# Side-chain requirements of a minibinder against a Nocardioides YciI family protein

A surface that mixes charged and nonpolar groups poses a double problem: a binder must cover the nonpolar patches without stripping water from charges it cannot pair. The site studied here, on a YciI family protein from an unclassified Nocardioides, was such a surface, with a helix bearing acidic, basic and aromatic side chains beside a set of strands.

Target sequence: MSRYMVLIPGDEAAWAETDQAEKERVYQAHTDFAKLLADRGHTFVTGAELAPSREGRVVSGDLDAVTVTDGPYAESAEQLSGFYVIDTEDVDDLCRCVGRLTGTGGRIEVRECRGGGM

Starting minibinder, 79 residues: GFDLIVAEGPSESVRGLIIMRIGRRRYFVDIKKDGEWHEMVLEDPSEESYEELREELIEAIGDEEEAERVLEKVKELLR

Predicted structure:
């Protein structure tokens, strides 16, 4: 069993312009993804949609001189919109399941978590 | 967004529960019973909508006590 992050970038301006019916189709794709994971033996550990990047905090400096500024971390048309953490014995099949999410548009990164007692 | 909640085994016969927020007051509520997914929608959480969901759960599960345990789990997760 190895642990992976499923990193989901998105175009925040486009999402803000997306109507509710289309948003529900995207949410249905995420529900279908969760069902595929359950049915094919991939373990959902956790996940979340993230707040808009402008509401984030960028932290730098030393413990005794921390600087905090508003996000985003980098200027980009796409910002991380959400993530999942998944345990699996078959990352190639996990990537196939992720196809349910990419079918609604965009590209998604699947990257192994190293360490953490796995 | 994809505010997704996944729970396993909320009751003896229900081995999967997925709750997905799809709008301000709308949720997909999906349960896996006997290897099959049953899809429901919870709209405007309230005593009335939870009662309607209870009826759907009873129909899908076939056991009132089990359906009550699943419903209580849904309420807990949405608090």
């Amino acid at each position: 069993m190895s642990r992976y992050m499923v990193l989901i970038p998105g175009d925040e301006a486009a999402w803000a312009e997306t109507d509710q019916a289309e948003k529900e189709r995207v949410y249905q794709a995420h529900t279908d993804f969760a069902k595929l994971l359950a049915d094919r033996g991939h373990t959902f550990v956790t996940g979340a949609e993230l707040a808009p990047s402008r509401e984030g905090r960028v932290v730098s400096g030393d413990l005794d001189a921390v600087t905090v500024t508003d996000g985003p971390y980098a200027e980009s048309a796409e910002q991380l919109s959400g993530f999942y953490v998944i345990d699996t014995e078959d990352v190639d099949d996990l990537c196939r399941c992720v196809g349910r999410l990419t079918g609604t548009g965009g590209r998604i990164e699947v990257r192994e978590c190293r360490g953490g007692g796995m | 967004g994809f505010d997704l909640i996944v729970a396993e085994g909320p009751s003896e016969s229900v081995r999967g529960l997925i709750i997905m927020r799809i709008g301000r007051r709308r949720y997909f509520v999906d349960i896996k019973k006997d290897g099959e997914w049953h899809e429901m929608v919870l709209e405007d959480p309230s005593e009335e909508s939870y009662e309607e969901l209870r009826e759907e759960l009873i129909e899908a599960i076939g056991d009132e006590e089990e359906a009550e345990r699943v419903l209580e789990k849904v309420k807990e997760l949405l608090r």

All structures and binding outcomes came from computational prediction, and none was measured experimentally. A script chose the binder mutations, applying each set to the running best, which was initially the starting minibinder.

## Design 1: p.Glu39Lys

Glu39, on the binder's fourth strand, formed a salt bridge with target Lys35 but lay near the like-charged target Asp32. Reversing its charge left the ranking essentially unchanged, and the starting design was kept. The lysine hydrogen-bonded to target Gln28, so gains and losses may have cancelled.

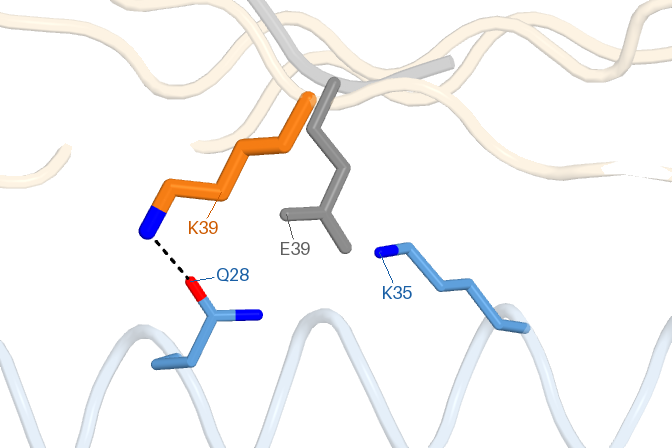
p.Glu39Lys beside target Gln28 and Lys35, with the old side chain gray, the new one orange and target residues blue. These views use one predicted model apiece and draw its polar contacts as dashes; the discussion ignores those that don't recur across predictions.

## Design 2: p.Met20Ala and p.Phe28Gln

Binder Met20, on the second strand, rested against target Tyr27 and His30, while Phe28, on the third, met target Gln28. Their replacement by alanine and glutamine was predicted to be tolerated, without gain, and was not retained. Both new residues only grazed the helix, and binder Phe2, Leu4 and Ile22 also lost contacts. These losses left the steady ranking unexplained.

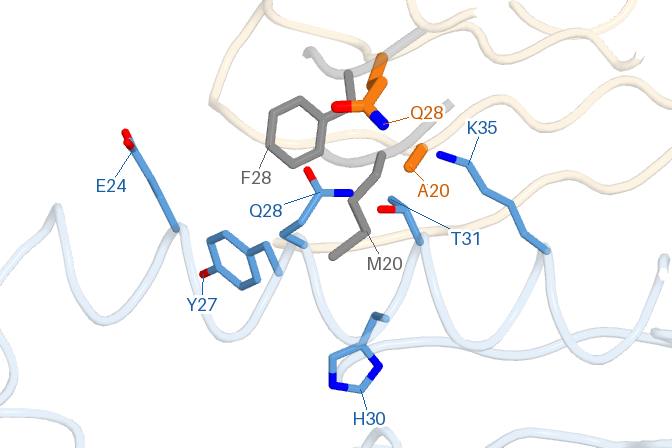
p.Met20Ala and p.Phe28Gln with target Tyr27, Gln28, His30 and Thr31.

## Design 3: p.Asp30Val

Asp30, on the binder's third strand, lay against target Lys35 and formed a salt bridge with it. The valine variant ranked better and became the running best. Val30 only brushed target Thr31 and Lys35, but binder Trp37 gained packing against target Asp39, and binder Glu39 gained contacts with target Gln28 and Lys35, although Phe2 lost some packing. Valine suits strands and may have helped its neighbours settle against the helix.

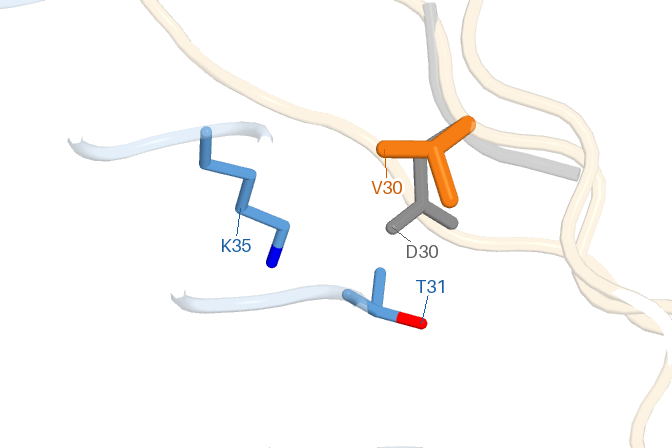
p.Asp30Val with target Thr31 and Lys35.

## Design 4: p.Gly23Ala

Gly23, on the binder's second strand, made marginal contact with target Gln20. Alanine ranked about the same and was not kept. Its methyl group apparently added little: the contact stayed marginal, while packing against target Glu49 passed from binder Phe2 to Asp3.

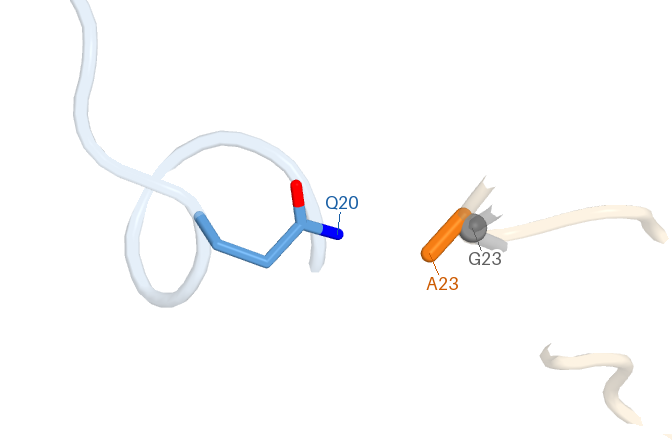
p.Gly23Ala beside target Gln20.

## Design 5: p.Arg26Ala

Arg26, on the binder's third strand, formed a salt bridge with target Glu24. Truncation to alanine was predicted to be severely damaging and was discarded. The binder could no longer be placed with confidence, suggesting that this charge pair helped fix its position along the helix.

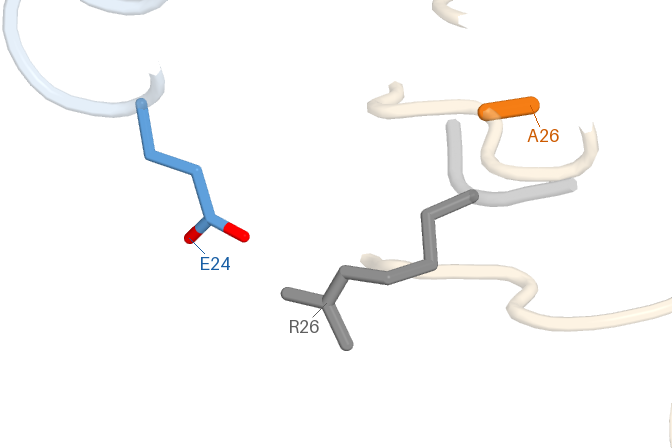
p.Arg26Ala, laid onto the earlier design's pose, with target Glu24.

## Design 6: p.Lys32Leu

Further along that strand, binder Lys32 paired with target Asp39. With leucine, predicted binding was much weaker, and the running best stood. Leu32 found no stable contact, and binder Trp37 lost its packing against Asp39. A hydrocarbon side chain presumably offered the carboxylate nothing in place of the lost charge.

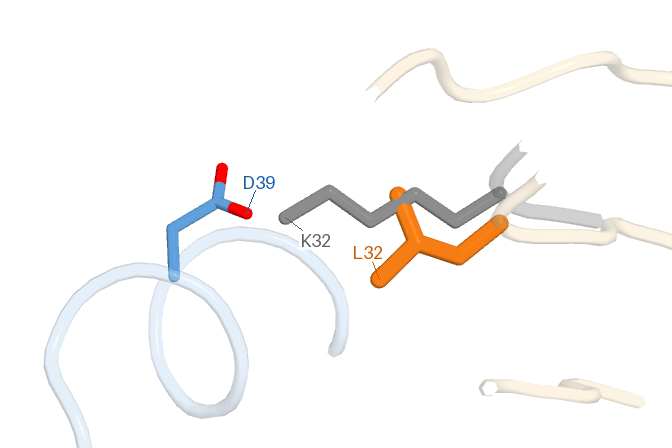
p.Lys32Leu beside target Asp39.

## Design 7: p.Lys32His

The same binder lysine, the partner of target Asp39, was next changed to histidine. This design ranked worse and was set aside, though it fell less than the leucine variant. His32 scarcely reached Asp39. Being polar, but shorter than lysine and mostly neutral, it was probably only a partial substitute.

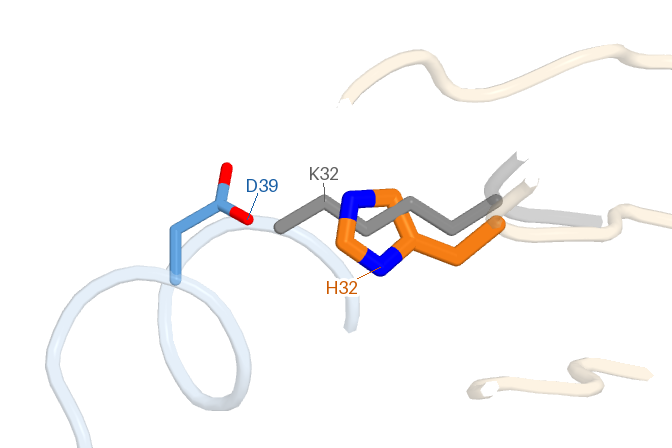
p.Lys32His beside target Asp39.

## Design 8: p.Asp3Arg and p.Gly23Ala

Asp3, in the binder's N-terminal loop, lightly touched target Glu49, as Gly23 did target Gln20. The calculation was indifferent to arginine and alanine at these positions, and neither was adopted. Arg3 made no persistent contact, while Ala23 skimmed target Gln20 and Glu24. New packing of binder Ile22 against Glu24 may have offset losses at binder Leu4 and Met20.

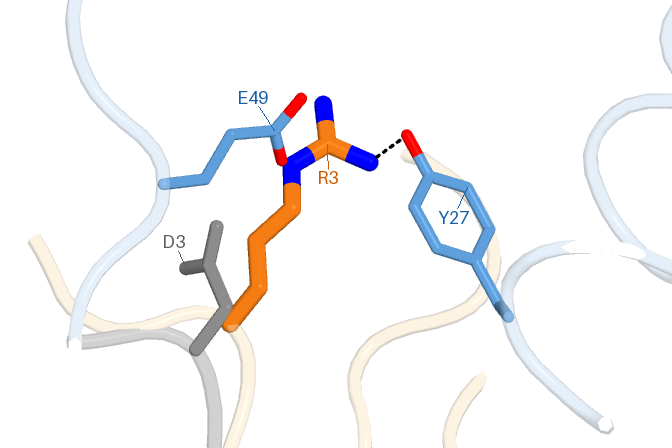
p.Asp3Arg with target Tyr27 and Glu49.

## Design 9: p.Leu4Met and p.Trp37Asp

Leu4, on the binder's first strand, sat against target Ala34, Phe44 and Tyr84. Trp37, on the fourth, covered target Lys35, Ala38 and Asp39 and hydrogen-bonded to the last. The double mutation was strongly disfavored by the calculation and was dropped. No reliable binding geometry emerged. Exchanging a broad indole for a carboxylate near Asp39 was a plausible cause, although the methionine could have contributed.

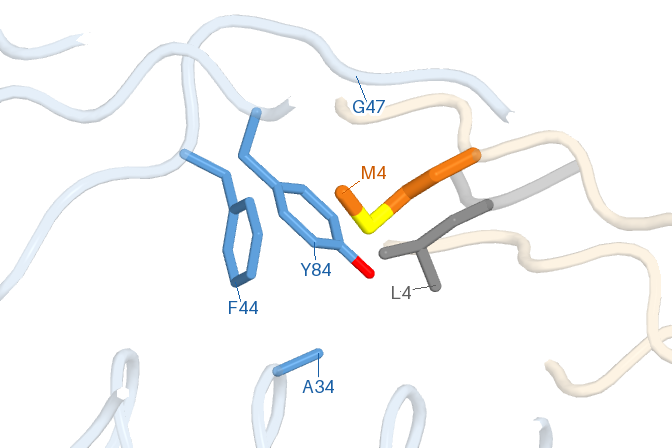
p.Leu4Met with target Ala34, Phe44, Gly47 and Tyr84.

## Design 10: p.Ile18Met, p.Ile22Val and p.Glu39His

On the binder's second strand, Ile18 contacted target Ala34 and Lys35, while Ile22 met target Tyr27 and made a backbone hydrogen bond to Gln20. Binder Glu39 engaged target Gln28 and Lys35. Mutating all three gave a design that ranked far worse and was not pursued. Its placement was uncertain; altered packing along the helix may have been responsible, but no single mutation could be blamed.

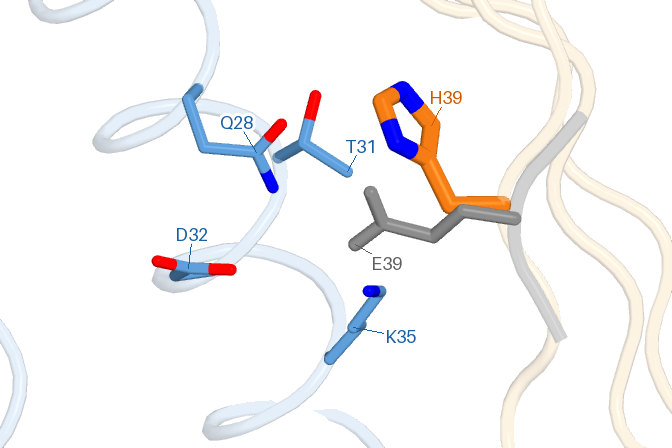
p.Glu39His with target Gln28, Thr31, Asp32 and Lys35.

## Design 11: p.Asp3Arg and p.Val30Leu

Binder Asp3 lay just within reach of target Glu49, and Val30 of target Thr31 and Lys35. Predicted binding became far weaker with arginine and leucine, so the running best was unchanged. Arg3 grazed target Gly47 and Ala48. Leu30 pressed against Thr31 and Lys35, but binder Met20 lost target Tyr27 and binder Ile22 lost its bond to target Gln20. Since Arg3 had been tolerated in design 8, the bulkier leucine was the likelier cause, perhaps by displacing the sheet.

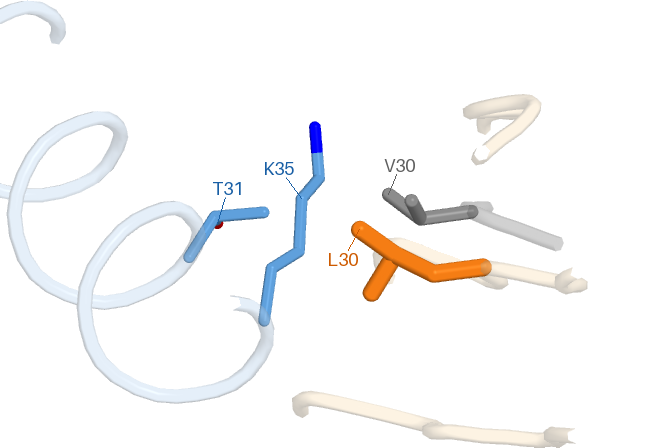
p.Val30Leu with target Thr31 and Lys35.

## Design 12: p.Ile22Leu and p.Glu39Ala

Leucine replaced binder Ile22, which contacted target Gln20 and Tyr27, and alanine replaced Glu39, the partner of target Gln28 and Lys35. The pair was predicted to be highly damaging and was rejected. The complex had no dependable arrangement. Position 39 had accepted lysine, which cast suspicion on the altered branching at position 22, although alanine also removed polar contacts.

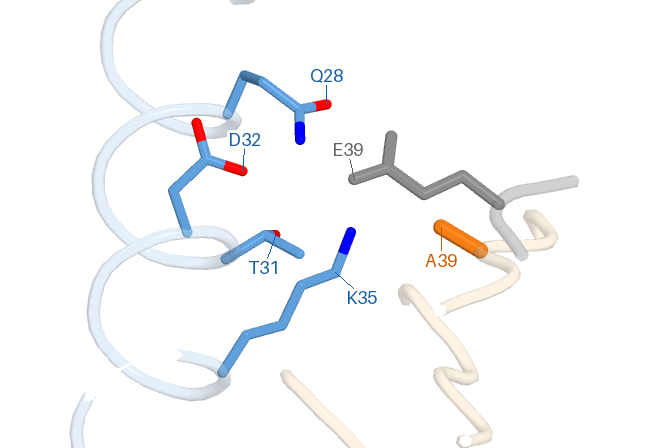
p.Glu39Ala with target Gln28, Thr31, Asp32 and Lys35.

## Design 13: p.Gly9Glu and p.Gly23Ala

Gly9, in a binder loop, had no regular contact with the target, and Gly23 only brushed target Gln20. Glutamate and alanine together were favored by the calculation, and both entered the running best. The contacts were unchanged and offered no explanation. Because Ala23 alone had been neutral, the gain probably involved Glu9 or the combination, perhaps through reduced backbone flexibility.

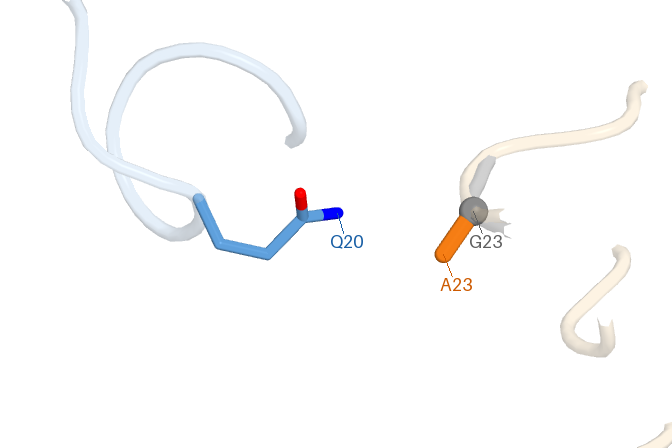
p.Gly23Ala with target Gln20.

## Design 14: p.Arg21Glu, p.Trp37Phe and p.Glu39Lys

Arg21, on the binder's second strand, skimmed target Tyr27. Binder Trp37 covered target Lys35, Ala38 and Asp39, while Glu39 bonded to target Gln28 and Lys35. The triple mutant ranked much worse and was discarded. It could not be positioned reliably. Phenylalanine lacks the indole NH that can bond to Asp39, a possible cause, but the two charge reversals were not separated from it.

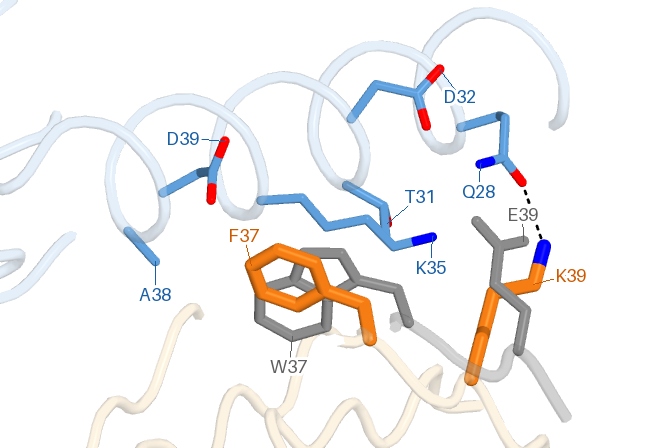
p.Trp37Phe and p.Glu39Lys with target Gln28, Asp32, Lys35, Ala38 and Asp39.

## Design 15: p.Asp3Arg, p.Gly16Val and p.Phe28Leu

Binder Asp3 now lay near the like-charged target Glu49, Gly16 on the second strand had no stable partner, and Phe28 rested on target Gln28 and Thr31. The three mutations were predicted to be advantageous and were carried forward. Arg3 lightly touched Glu49, Val16 just reached target Ala38, and Leu28 kept the Thr31 contact, while binder Phe2 and Glu39 lost some packing. Relief of charge repulsion or a steadier strand could have helped, but neither effect was isolated.

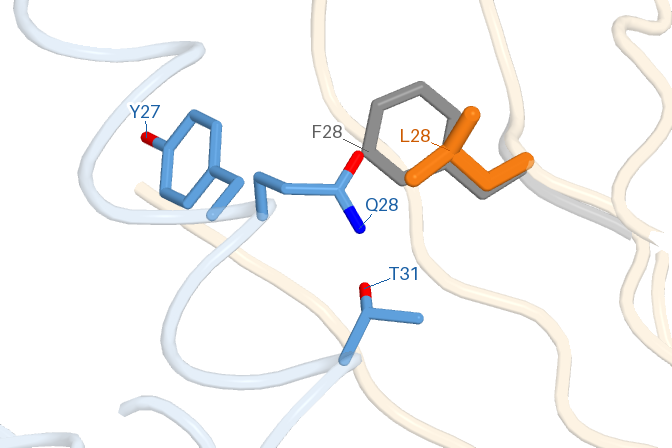
p.Phe28Leu with target Tyr27, Gln28 and Thr31.

## Design 16: p.Gly1Trp and p.Ile22His

The binder's terminal Gly1 grazed target Glu49, while Ile22 lay against target Glu24 and Tyr27 and bonded through its backbone to Gln20. Tryptophan and histidine made predicted binding much weaker and were not retained. Trp1 gained a backbone hydrogen bond to Glu49. His22 kept the Gln20 bond but packed against target Gln28 instead, suggesting that the lost isoleucine packing mattered, though a cost from Trp1 remained possible.

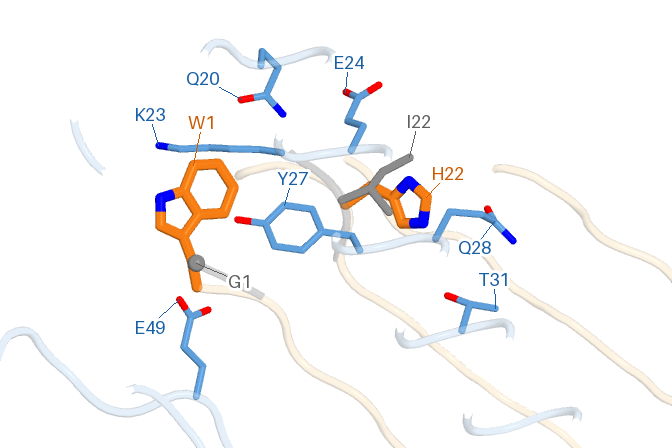
p.Gly1Trp and p.Ile22His with target Gln20, Glu24, Tyr27, Gln28 and Glu49.

## Design 17: p.Leu4Ile and p.Ala23Ile

Binder Leu4 contacted target Ala34, Phe44 and Tyr84, and Ala23 lay at the fringe of target Gln20 and Glu24. The calculation strongly disfavored isoleucine at both positions together, and the running best stood. Ile4 retained the two aromatic contacts. Ile23 reached target Tyr27, while binder Ile22 lost its hold on Gln20 and Glu24, possibly because its enlarged neighbour displaced it.

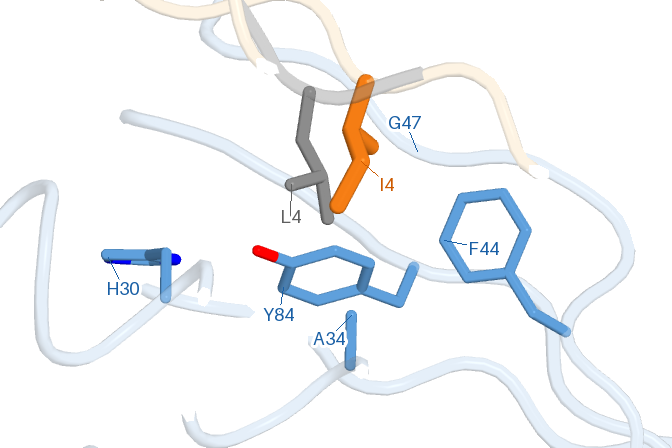
p.Leu4Ile with target His30, Ala34, Phe44 and Tyr84.

## Design 18: p.Ile22Glu

Binder Ile22, in contact with target Gln20, Glu24 and Tyr27, was changed alone to glutamate. The variant ranked far worse and was dropped. Glu22 held no lasting contact, and the salt bridge from binder Arg26 to Glu24 disappeared. A carboxylate near Glu24 probably added repulsion as well as removing nonpolar packing.

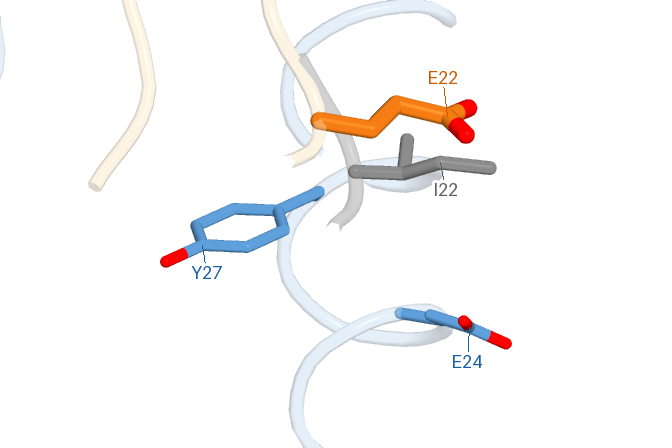
p.Ile22Glu with target Glu24 and Tyr27.

## Design 19: p.Leu4Ile and p.Ala7Val

On the binder's first strand, Leu4 met target Ala34, Phe44 and Tyr84, whereas Ala7 made no consistent target contact. With isoleucine and valine the design ranked better, becoming the running best. Ile4 kept Phe44 and Tyr84, and Val7 gained no partner, so contacts did not explain the improvement. Two β-branched residues may have stabilized the strand. The result also implicated Ile23 in the decline of design 17.

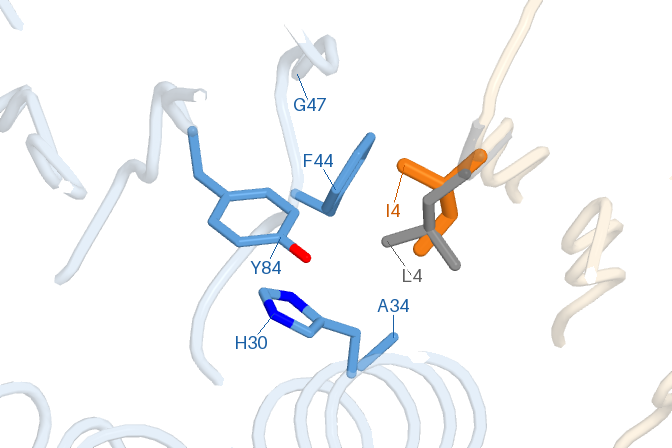
p.Leu4Ile beside target Ala34, Phe44, Gly47 and Tyr84.

## The resulting interface

Design 19 was the overall best, ranking far better than the start, with a confidently predicted interface. It carried p.Asp3Arg, p.Leu4Ile, p.Ala7Val, p.Gly9Glu, p.Gly16Val, p.Gly23Ala, p.Phe28Leu and p.Asp30Val.

Final sequence: GFRIIVVEEPSESVRVLIIMRIARRRYLVVIKKDGEWHEMVLEDPSEESYEELREELIEAIGDEEEAERVLEKVKELLR

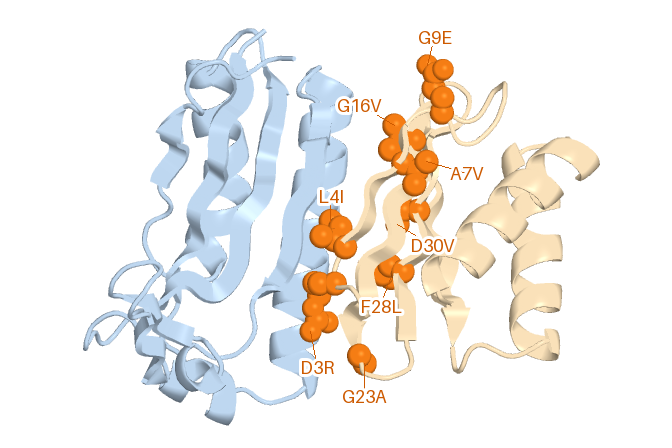
The final complex, with the target pale blue, the binder pale orange and side chains that differ from the start as orange spheres.

The predictions favored a nonpolar binder face flanked by long cationic side chains. Binder Arg26 and Lys32 paired with target Glu24 and Asp39 toward opposite ends of the helix, and every replacement tried for either was costly. Between them, binder Ile18, Met20, Ile22, Leu28 and Val30 covered the helix, with Trp37 supplying both packing and a hydrogen bond to target Asp39. Binder Ile4 and Val6 covered target Phe44, and in the final model binder Arg3 engaged target Tyr27 and formed a salt bridge with target Glu49.

On the binder, the calculation preferred isoleucine at position 22 to every alternative tried, whereas positions 20, 28 and 39 tolerated some change. On the less certain evidence of combined mutations, it also favored keeping Trp37 and placing β-branched residues in the first strand. The changes it disfavored were removal of the flanking positive charges, an acid at position 22 and, probably, bulk beyond alanine at position 23 or valine at position 30.